Worked Example: Fitting an Antibody Fv to a YciI Family Protein

The target is a YciI family protein from a Chloroflexota bacterium; the sequence shown may be only one domain of it.

Target sequence: MKYILQMIVDESAWQNLTPEQMQPMIDEMERFNDQLRNGGAWVSGEGLDFSSNAKTVRVTDGERTVTDGPYGSAQEQLGGLWIIEAESIDDAVRWAKQVPMTNGSIEVRGLVPEE

The binder is an antibody Fv, with heavy chain HC and light chain LC. Residues are numbered sequentially along each chain.

Starting design: VH: QVQLQESGPGLVKPSETLSLTCTVSGGSIRSSYYYWGWIRQPPGKGLEWIGSIHKSGSTYYNPSLKSRVTISVDTSKNQFSLKMNSMTAADTAVYYCARFLIWLVSDRKHPHSLLTRYWGQGTLVTVSS VL: QSALTQPPSVSGAPGQRVAISCTGSSALIGEDNYVHWYQQLPRTAPKLLIYGNNKRLSGVPDRFSGSQSGTSASLVITGLQPEDEADYFCQSYDSDTDAIVFGTGTKVTVL

Co-folded model of the target and the binder:
């Protein structure tokens, strides 16, 4: 069964990082990604650009508009995601607990099953 | 510590294809936050970016070289490679591989940039008959 | 395609100030991008010195400083030392084309 792990963070933790400070954070993420691969759980994973660089397409009564920035004004934003293979949501949560982060959330949700 | 090392021939005949490989040690080639790139420097001249590859397989090339350059990645060997066709004497240069960091910034006027702290030592490629 | 232009050379005596300009189009230098600076000692690979227009990498002496205004960036070396004799390159990134652009390079000579 497939699950999404959504890393939801206050982007300020990344906003003022030096290249030298980014290095250990990237290294920790790659170690976690390797743990997923070695455990047979890896499907895909990506880090996202800052939400301030997003564009949002809104559809209201069939009319499309494009605005700069994220969908909402929340302090925390989606910073990255994984698709994993796990036996159950509890197994997926065990993986989510291993994501290297100090503050934020990992939202775990099952994908709609394929036939 | 991440280290990059170029390998390949130091001499190429005119019209032949240059093939270089960069071996990455002390780090993974599979990060979303890096582009893996090639830069060259003709003797006594400046730096010219050749192209870059992301773990996704997406490639980006200097428009002036794009028609004869291919960059590829071999994740099983933790390597990436450069092929450059139709070499001429003007292509004589030191060739560097480099790891470009996608430096993320929060200022809305400066969304992100690319920079490199990690270069190979460089390999001289001479195009001569 | 896009170019970052630097003076070919600058010189100064030990202890003096030298400045290196880097000029380009608004696509390369302006509010939407950053300029980085590299030092290249003879027969070595370049090394990152200044990033994000004006920030020093760890271990870089504070006699090196960077700035940006309009479509121009500058690297300044105060208290010039013999070991500062090197080539210096600015570099920018055009996010519209994903192109990495290096400046033409400046040789700093210590007299």
């Amino acid at each position: 069964m497939k699950y999404i792990l959504q890393m939801i963070v206050d982007e300020s933790a990344w906003q003022n990082l030096t290249p030298e400070q980014m290095q250990p954070m990237i290294d920790e993420m790659e170690r976690f990604n390797d743990q997923l691969r070695n455990g047979g759980a890896w499907v895909s994973g990506e880090g996202l650009d800052f939400s301030s660089n997003a564009k949002t397409v809104r559809v209201t009564d069939g009319e499309r508009t494009v605005t700069d920035g994220p969908y909402g004004s929340a302090q925390e934003q989606l910073g990255g995601l994984w698709i994993i293979e796990a036996e159950s949501i509890d197994d997926a949560v065990r993986w989510a607990k291993q994501v290297p982060m100090t503050n934020g959330s990992i939202e775990v949700r099952g994908l709609v099953p394929e036939e | 510590q991440v280290q990059l090392q170029e390998s390949g021939p130091g001499l190429v005949k005119p019209s032949e294809t240059l093939s270089l490989t960069c071996t990455v040690s002390g780090g993974s080639i599979r990060s979303s936050y890096y582009y893996w790139g090639w830069i060259r420097q003709p003797p006594g001249k400046g730096l010219e970016w050749i192209g870059s590859i992301h773990k996704s397989g997406s490639t980006y090339y200097n428009p002036s070289l794009k028609s004869r350059v291919t960059i590829s990645v071999d994740t099983s060997k933790n390597q990436f490679s450069l092929k450059m066709n139709s070499m001429t004497a003007a292509d004589t240069a030191v060739y560097y591989c480099a790891r470009f960091l996608i430096w993320l910034v929060s200022d809305r006027k400066h969304p992100h940039s690319l920079l490199t702290r990690y270069w190979g030592q460089g390999t001289l490629v001479t195009v001569s008959s | 395609q896009s170019a970052l232009t630097q003076p070919p050379s600058v010189s100064g005596a030990p202890g003096q100030r030298v400045a290196i300009s880097c000029t380009g189009s608004s696509a390369l230098i302006g509010e939407d991008n950053y300029v980085h600076w590299y030092q290249q000692l003879p027969r070595t690979a370049p090394k990152l010195l200044i990033y994000g227009n004006n920030k020093r990498l760890s271990g870089v002496p504070d006699r090196f400083s960077g700035s940006q205004s309009g479509t121009s960036a500058s690297l300044v070396i105060t208290g010039l030392q013999p070991e500062d004799e090197a080539d210096y390159f600015c570099q920018s990134y055009d996010s519209d084309t994903d192109a990495i652009v290096f400046g033409t390079g400046t040789k700093v000579t210590v007299l």

The site on the target combines a helical stretch, running roughly from Q15 to R37, with a neighboring strand and loop from E46 to A54, plus D68 and G69. It is rich in acids (E20, D27, E30, D34, E46, D49, D68) but also offers less polar surface at P19, I26 and F50. In the starting design, HC Y34 hydrogen-bonded to target Q23 and lay against I26, HC K55 formed a salt bridge with target E46, and LC Y51 rested on target T18 and P19. Both the structures and the outcomes below are computed, drawn from a model's scoring of the interface, not measured. Each design is compared with the reference, the best design up to that point.

1. HC R117T/LC Y93E was superior to the starting design by the score and became the reference. In CDR-H3, R117 had lain against target E20; T117 hydrogen-bonded to target Q23 instead. LC residue 93, in CDR-L3, had no steady target contact before or after. HC Y34 also gained a hydrogen bond to target D27. That fuller tyrosine contact may have helped, but the two changes were not separated.

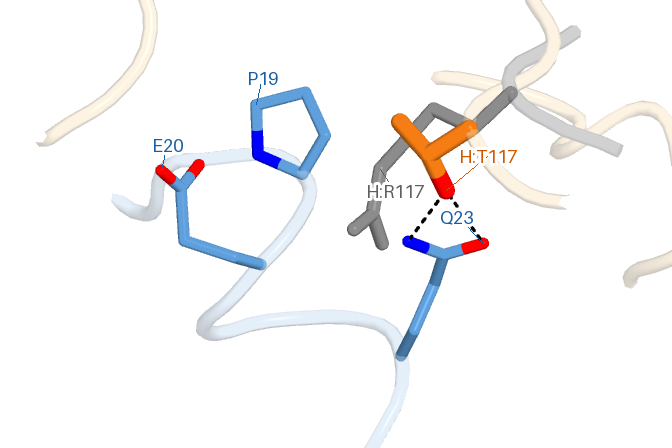
HC R117T near target P19, E20 and Q23, with the old side chain gray, the new one orange and the target residues blue. Throughout, dashed lines are the polar contacts of just the one model drawn; the text counts only contacts that most of the models share.

2. HC R99K/LC S58Y ranked lower than the reference, which was kept. HC R99, in CDR-H3, had hydrogen-bonded to target Q23 and paired with the acid D27; K99 hardly reached either. In CDR-L2, Y58 gained contacts with target T18 and Q21 but gave up the backbone hydrogen bond that S58 had made to E20. The lost salt bridge is a plausible cause, though the pair leaves each change's share unknown.

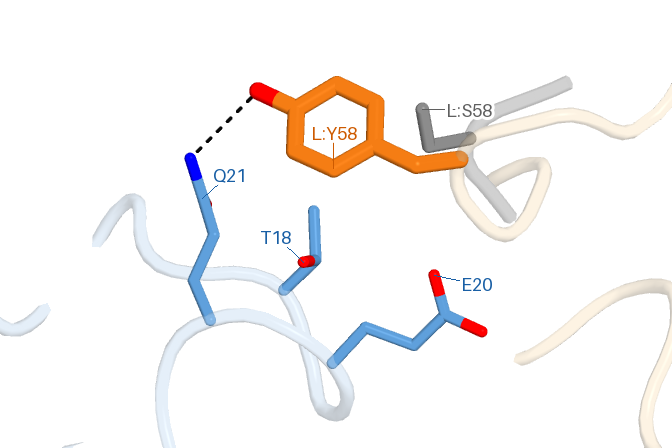
LC S58Y near target T18, E20 and Q21.

3. HC T117A/LC L57P brought a large predicted loss, and the reference stood. A117 had no steady target contact, so the hydrogen bond from T117 to target Q23 disappeared. In CDR-L2, L57 had rested on target P19 and E20, whereas P57 only grazed E20. A new salt bridge between HC R30 and target D34 did not make up the difference. Contact was probably lost at both positions without adequate replacement.

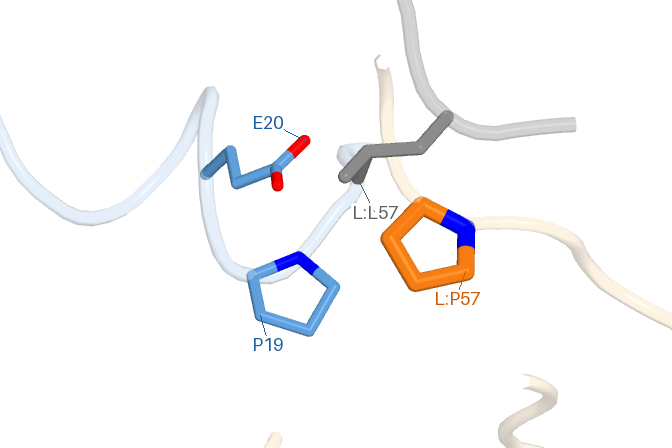
LC L57P near target P19 and E20.

4. HC Y118T scored about level with the reference, so it was not carried forward. Y118, in CDR-H3, had lain against target Q23, which T118 scarcely met. HC Y34 lost its hydrogen bond to the backbone of Q23, while HC R30 gained a salt bridge with target D34. The new charge pair may have offset the lost contacts.

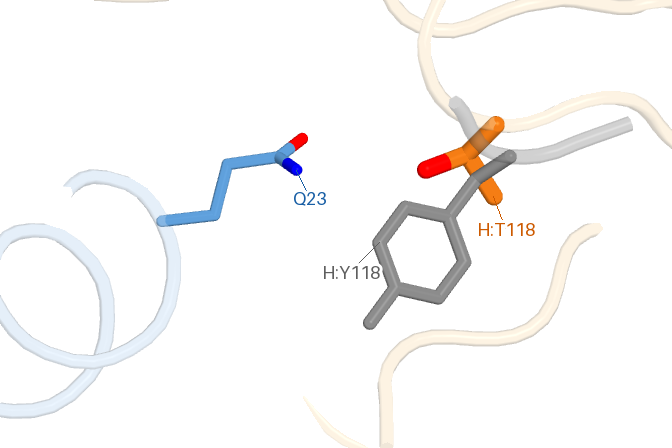
HC Y118T near target Q23.

5. HC L101M was less likely to bind than the reference, by the model, and was set aside. M101, in CDR-H3, kept the contacts L101 had made with target P19 and Q23 and added M22. Elsewhere, HC W103 gained a hydrogen bond to the backbone of target L17, but HC Y34 lost its contacts with Q23 and its hydrogen bond to D27. Losing those tyrosine contacts may have outweighed the gains.

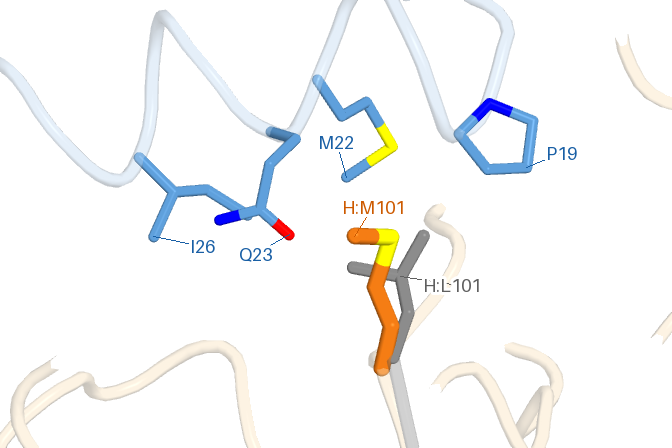
HC L101M near target P19, M22, Q23 and I26.

6. HC S31Y/HC L104Q gave a predicted loss, leaving the reference in place. In CDR-H1, Y31 lay against target D27 and E30, where S31 had made only slight contact. In CDR-H3, L104 had covered target F50; Q104 hydrogen-bonded to D49 instead. A polar side chain probably suited the aromatic F50 less well than leucine did, although the pair does not isolate that effect.

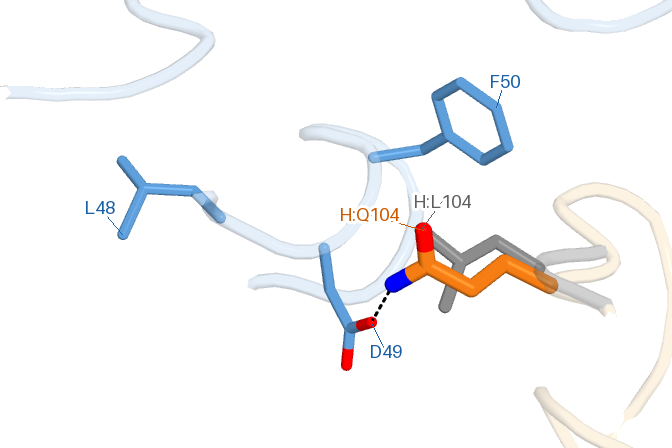
HC L104Q near target L48, D49 and F50.

7. HC Y34Q/LC Y51R was far inferior by the score, and the reference was retained. In CDR-H1, Y34 had lain on target Q23 and I26 and hydrogen-bonded to D27 and to the backbone of Q23. LC Y51, a framework residue beside CDR-L2, had rested on target T18 and P19. The model could not settle on a placement for this design, so no new contacts can be read. Losing two aromatic side chains together is a likely reason.

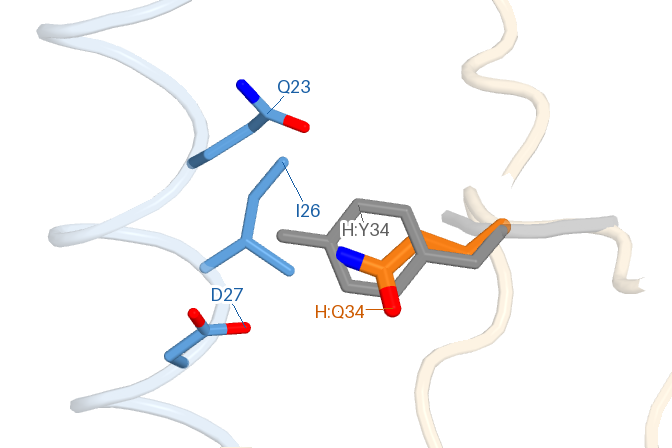
HC Y34Q, laid onto the earlier design's pose, near target Q23, I26 and D27.

8. HC T117M ranked higher than the reference and replaced it. T117 had hydrogen-bonded to target Q23; M117 gave up that bond and lay across P19 and E20. HC L101 also regained contact with target M22. This was a single change, so the predicted gain belongs to it, probably because the larger, nonpolar methionine suited the surface at P19.

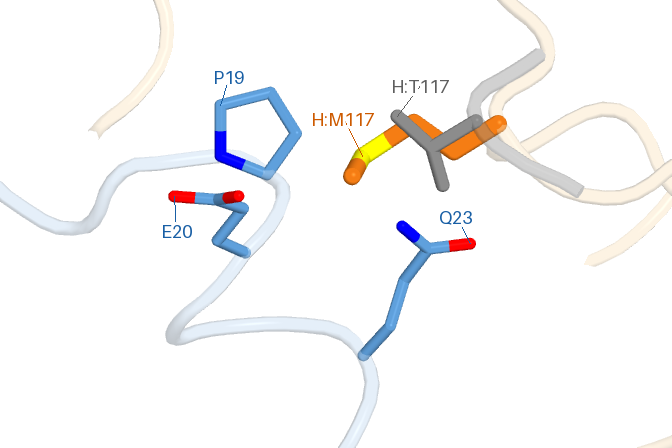
HC T117M near target P19, E20 and Q23.

9. HC R108S/HC M117H was less likely to bind than the reference, by the model, and was not adopted. In CDR-H3, R108 had lain against target D68, although it also sat near the like-charged target K55; S108 only brushed N53. H117 made slight contact with target E20 and Q23, and the cover M117 had given P19 was gone. A smaller side chain at 108 and a more polar one at 117 may both have cost contact, in proportions that cannot be told.

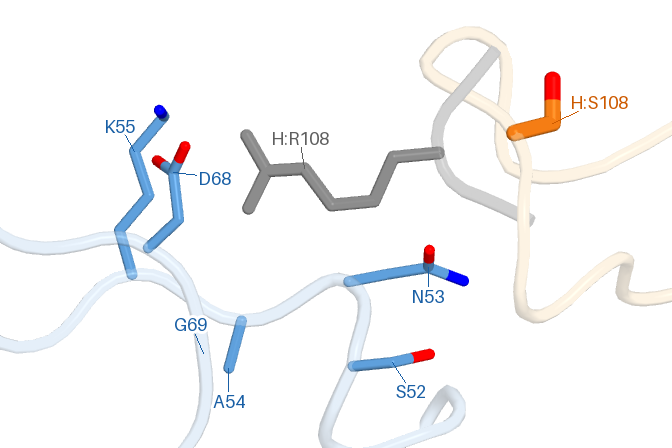
HC R108S near target S52, N53, A54, K55, D68 and G69.

10. HC Y34D caused a large predicted loss, so the reference did not change. Y34 had touched target Q23 and I26 and hydrogen-bonded to D27. The new aspartate kept a hydrogen bond to Q23 but lost the contact with I26 and stood near the like-charged target E30. HC R99 lost its hydrogen bond to Q23 as well. Putting a negative charge beside an acidic patch, in place of an aromatic ring, probably explains the drop.

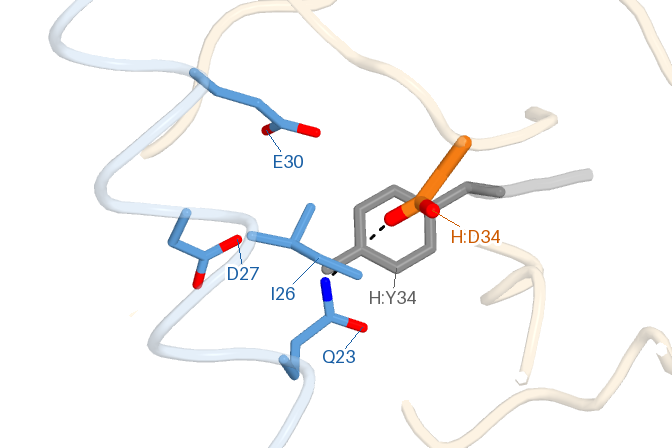
HC Y34D near target Q23, I26, D27 and E30.

11. HC S28E/HC K55D was inferior by the score, and the reference remained. In CDR-H1, S28 had lain against target E30; E28 moved against D34, an acid like itself. In CDR-H2, K55 had formed a salt bridge with target E46, whereas D55 had no steady target contact. Both changes added negative charge facing an acidic surface, which probably disfavored them, but their effects remain combined.

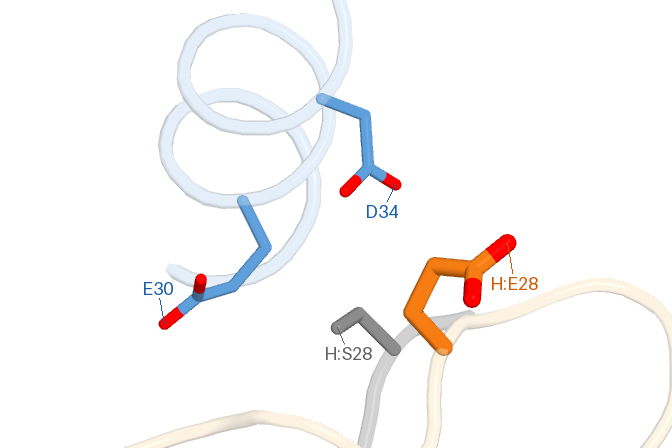
HC S28E near target E30 and D34.

12. HC S106P/LC L57N was more likely to bind than the reference, by the model, and took its place. In CDR-H3, P106 kept the contacts with target Q15 and F50 but lost the backbone hydrogen bond S106 had made to S52. In CDR-L2, L57 had lain against target E20; N57 hydrogen-bonded to that residue's backbone. LC S58 switched from a backbone hydrogen bond with E20 to a bond with T18, and HC D107 gained a backbone hydrogen bond to target N53. These new polar contacts may account for the result, without showing which change mattered more.

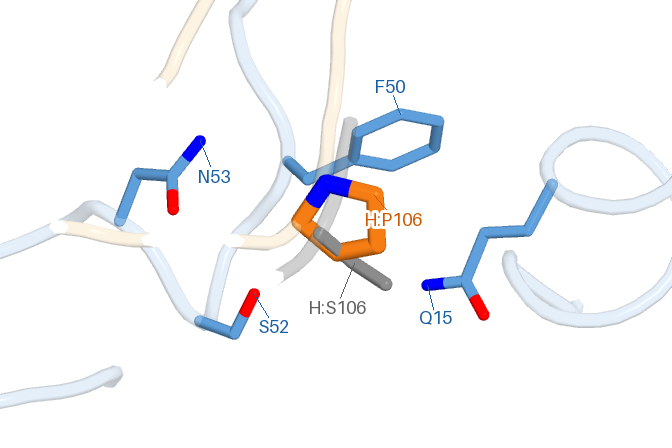
HC S106P near target Q15, F50, S52 and N53.

13. HC P111A/HC L115Y ranked far lower than the reference, which was kept. Both positions lie in CDR-H3. P111 had made only slight contact with target D49 and N53, and A111 made none that was steady. Y115 still lay against target P19, as L115 had, and added a hydrogen bond to Q23. HC R108 exchanged its contact with D68 for a salt bridge with D49. These contacts do not explain so large a loss.

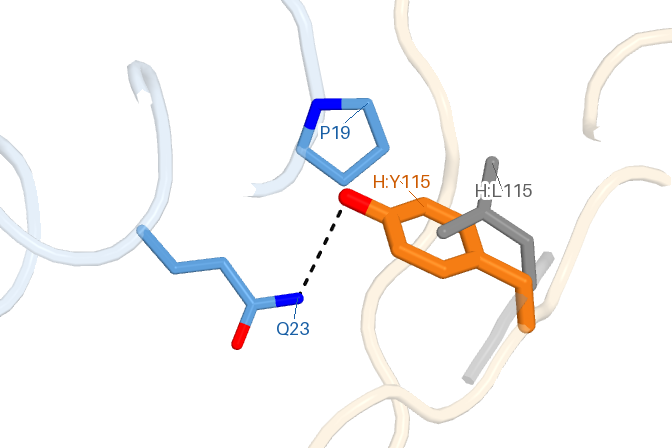
HC L115Y near target P19 and Q23.

14. HC S32A/LC Y51R led to a large predicted loss, and the reference was unchanged. HC S32, in CDR-H1, had made only slight contact with target E46, while LC Y51 had rested on target T18 and P19. The model again found no dependable placement, so the new contacts are unknown. Losing the light-chain ring may be the larger cause, but this pair cannot prove it.

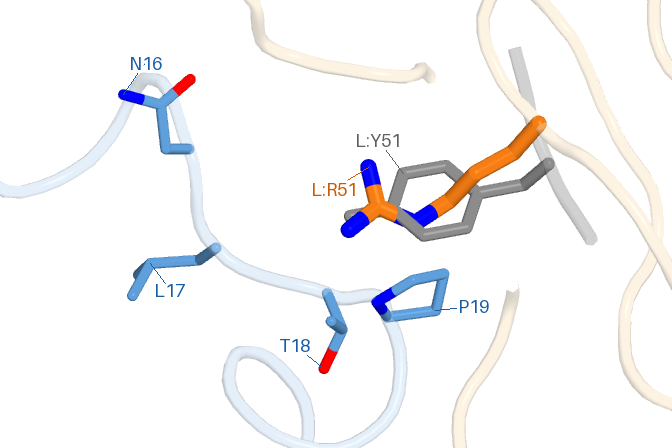
LC Y51R near target N16, L17, T18 and P19.

15. LC Y51K was far less likely to bind than the reference, by the model, and was not carried forward. Y51 had lain on target T18 and P19; with K51, the predicted placement was too uncertain to read contacts from. As the only change, it ties the loss to this position. A charged, flexible lysine probably could not replace the aromatic surface that had covered P19.

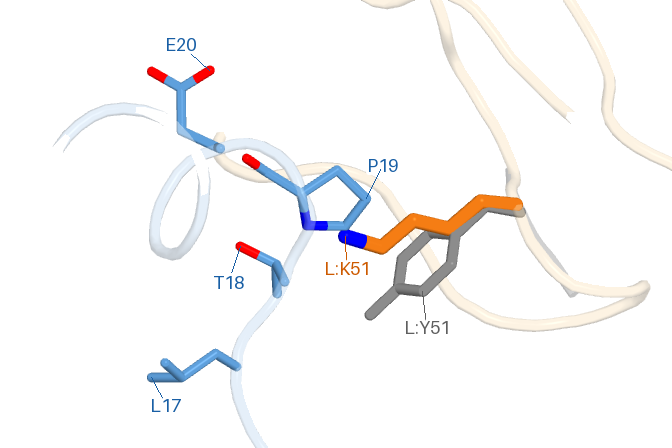
LC Y51K, laid onto the earlier design's pose, near target L17, T18, P19 and E20.

16. HC Y34Q/LC S58Y was far inferior to the reference by the score, and the reference held. Q34 kept a hydrogen bond to target Q23 but lost the tyrosine's contacts with I26 and D27. LC Y58 still lay against target E20 but lost the hydrogen bond S58 had made to T18. Glutamine has no aromatic ring to cover I26, a likely contributor, though the changes came together.

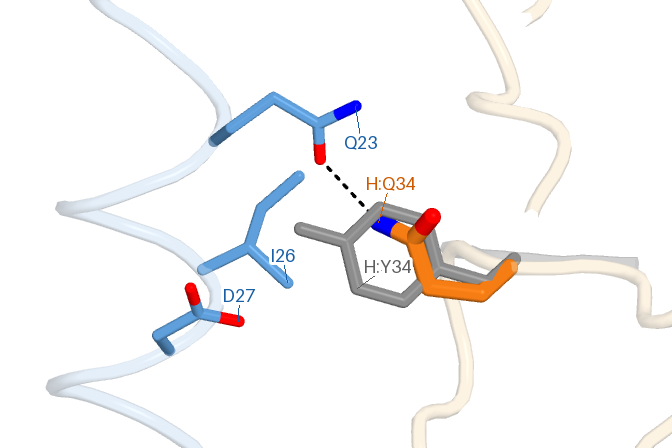
HC Y34Q near target Q23, I26 and D27.

17. HC P106R was roughly equal to the reference in predicted binding, so the reference stayed. R106 kept the contacts with target Q15 and F50, extended to E11 and S12, and added a backbone hydrogen bond to Q15. Meanwhile, HC R108 lost its contacts with target N53. The gains and losses may have balanced.

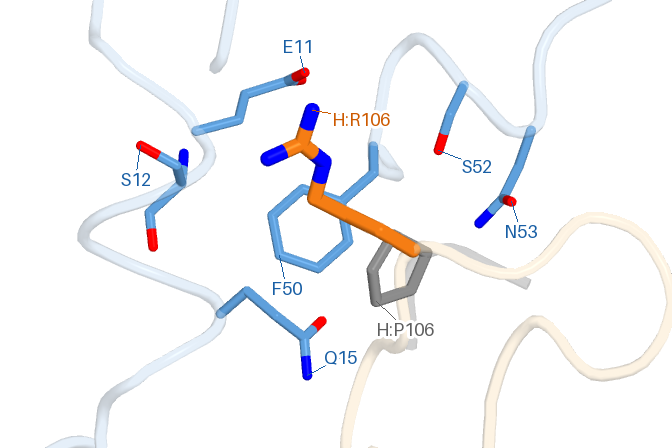
HC P106R near target E11, S12, Q15, F50, S52 and N53.

The best design overall was therefore HC S106P/LC L57N, built on the earlier accepted changes. Relative to the start, it carries HC R117M, HC S106P, LC L57N and LC Y93E, and it ranked far higher by the score.

Final design: VH: QVQLQESGPGLVKPSETLSLTCTVSGGSIRSSYYYWGWIRQPPGKGLEWIGSIHKSGSTYYNPSLKSRVTISVDTSKNQFSLKMNSMTAADTAVYYCARFLIWLVPDRKHPHSLLTMYWGQGTLVTVSS VL: QSALTQPPSVSGAPGQRVAISCTGSSALIGEDNYVHWYQQLPRTAPKLLIYGNNKRNSGVPDRFSGSQSGTSASLVITGLQPEDEADYFCQSEDSDTDAIVFGTGTKVTVL

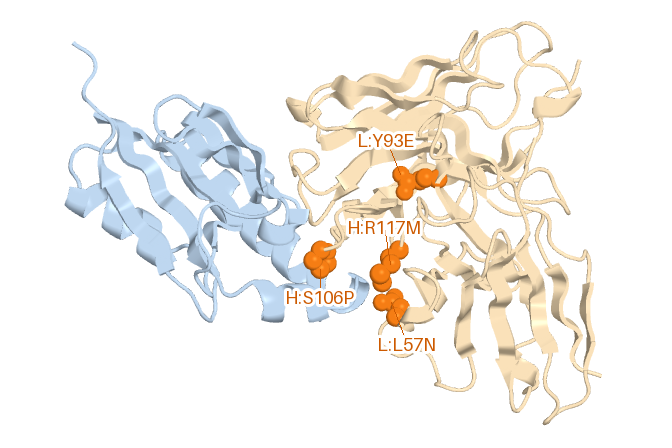
The whole final complex, with the target pale blue, the binder pale orange and the side chains that differ from the start shown as orange spheres.

What this target wants from a binder

The predictions most clearly favor an aromatic side chain at two positions. HC 34 calls for tyrosine, which touches target Q23, I26 and D27; aspartate alone brought a large predicted loss, and glutamine did poorly in both pairs that contained it. LC 51 also calls for tyrosine over target T18 and P19; lysine alone was heavily disfavored, and both pairs with arginine fared as badly.

Around target P19, the predictions favor nonpolar heavy-chain side chains: methionine over threonine at 117 and leucine over methionine at 101. Leucine at 115 also looks preferable to tyrosine, but that comparison included a second change. Leucine at 104, against target F50, has similarly provisional support.

Positive charge suits the acidic parts of the site. Arginine at HC 99, facing target D27, and at HC 108, facing D68, appears worth keeping, though each was tested only in a pair. On the light chain, asparagine at 57 and serine at 58 offer small polar contacts near target T18 and E20, again with their separate effects unresolved.

Some positions look tolerant: HC 118 accepted tyrosine or threonine, and HC 106 proline or arginine, with little predicted difference. The main things to avoid are new acids facing target E30 and D34, and the loss of either key tyrosine. A new contact is not enough in itself: several designs gained one and still ranked lower.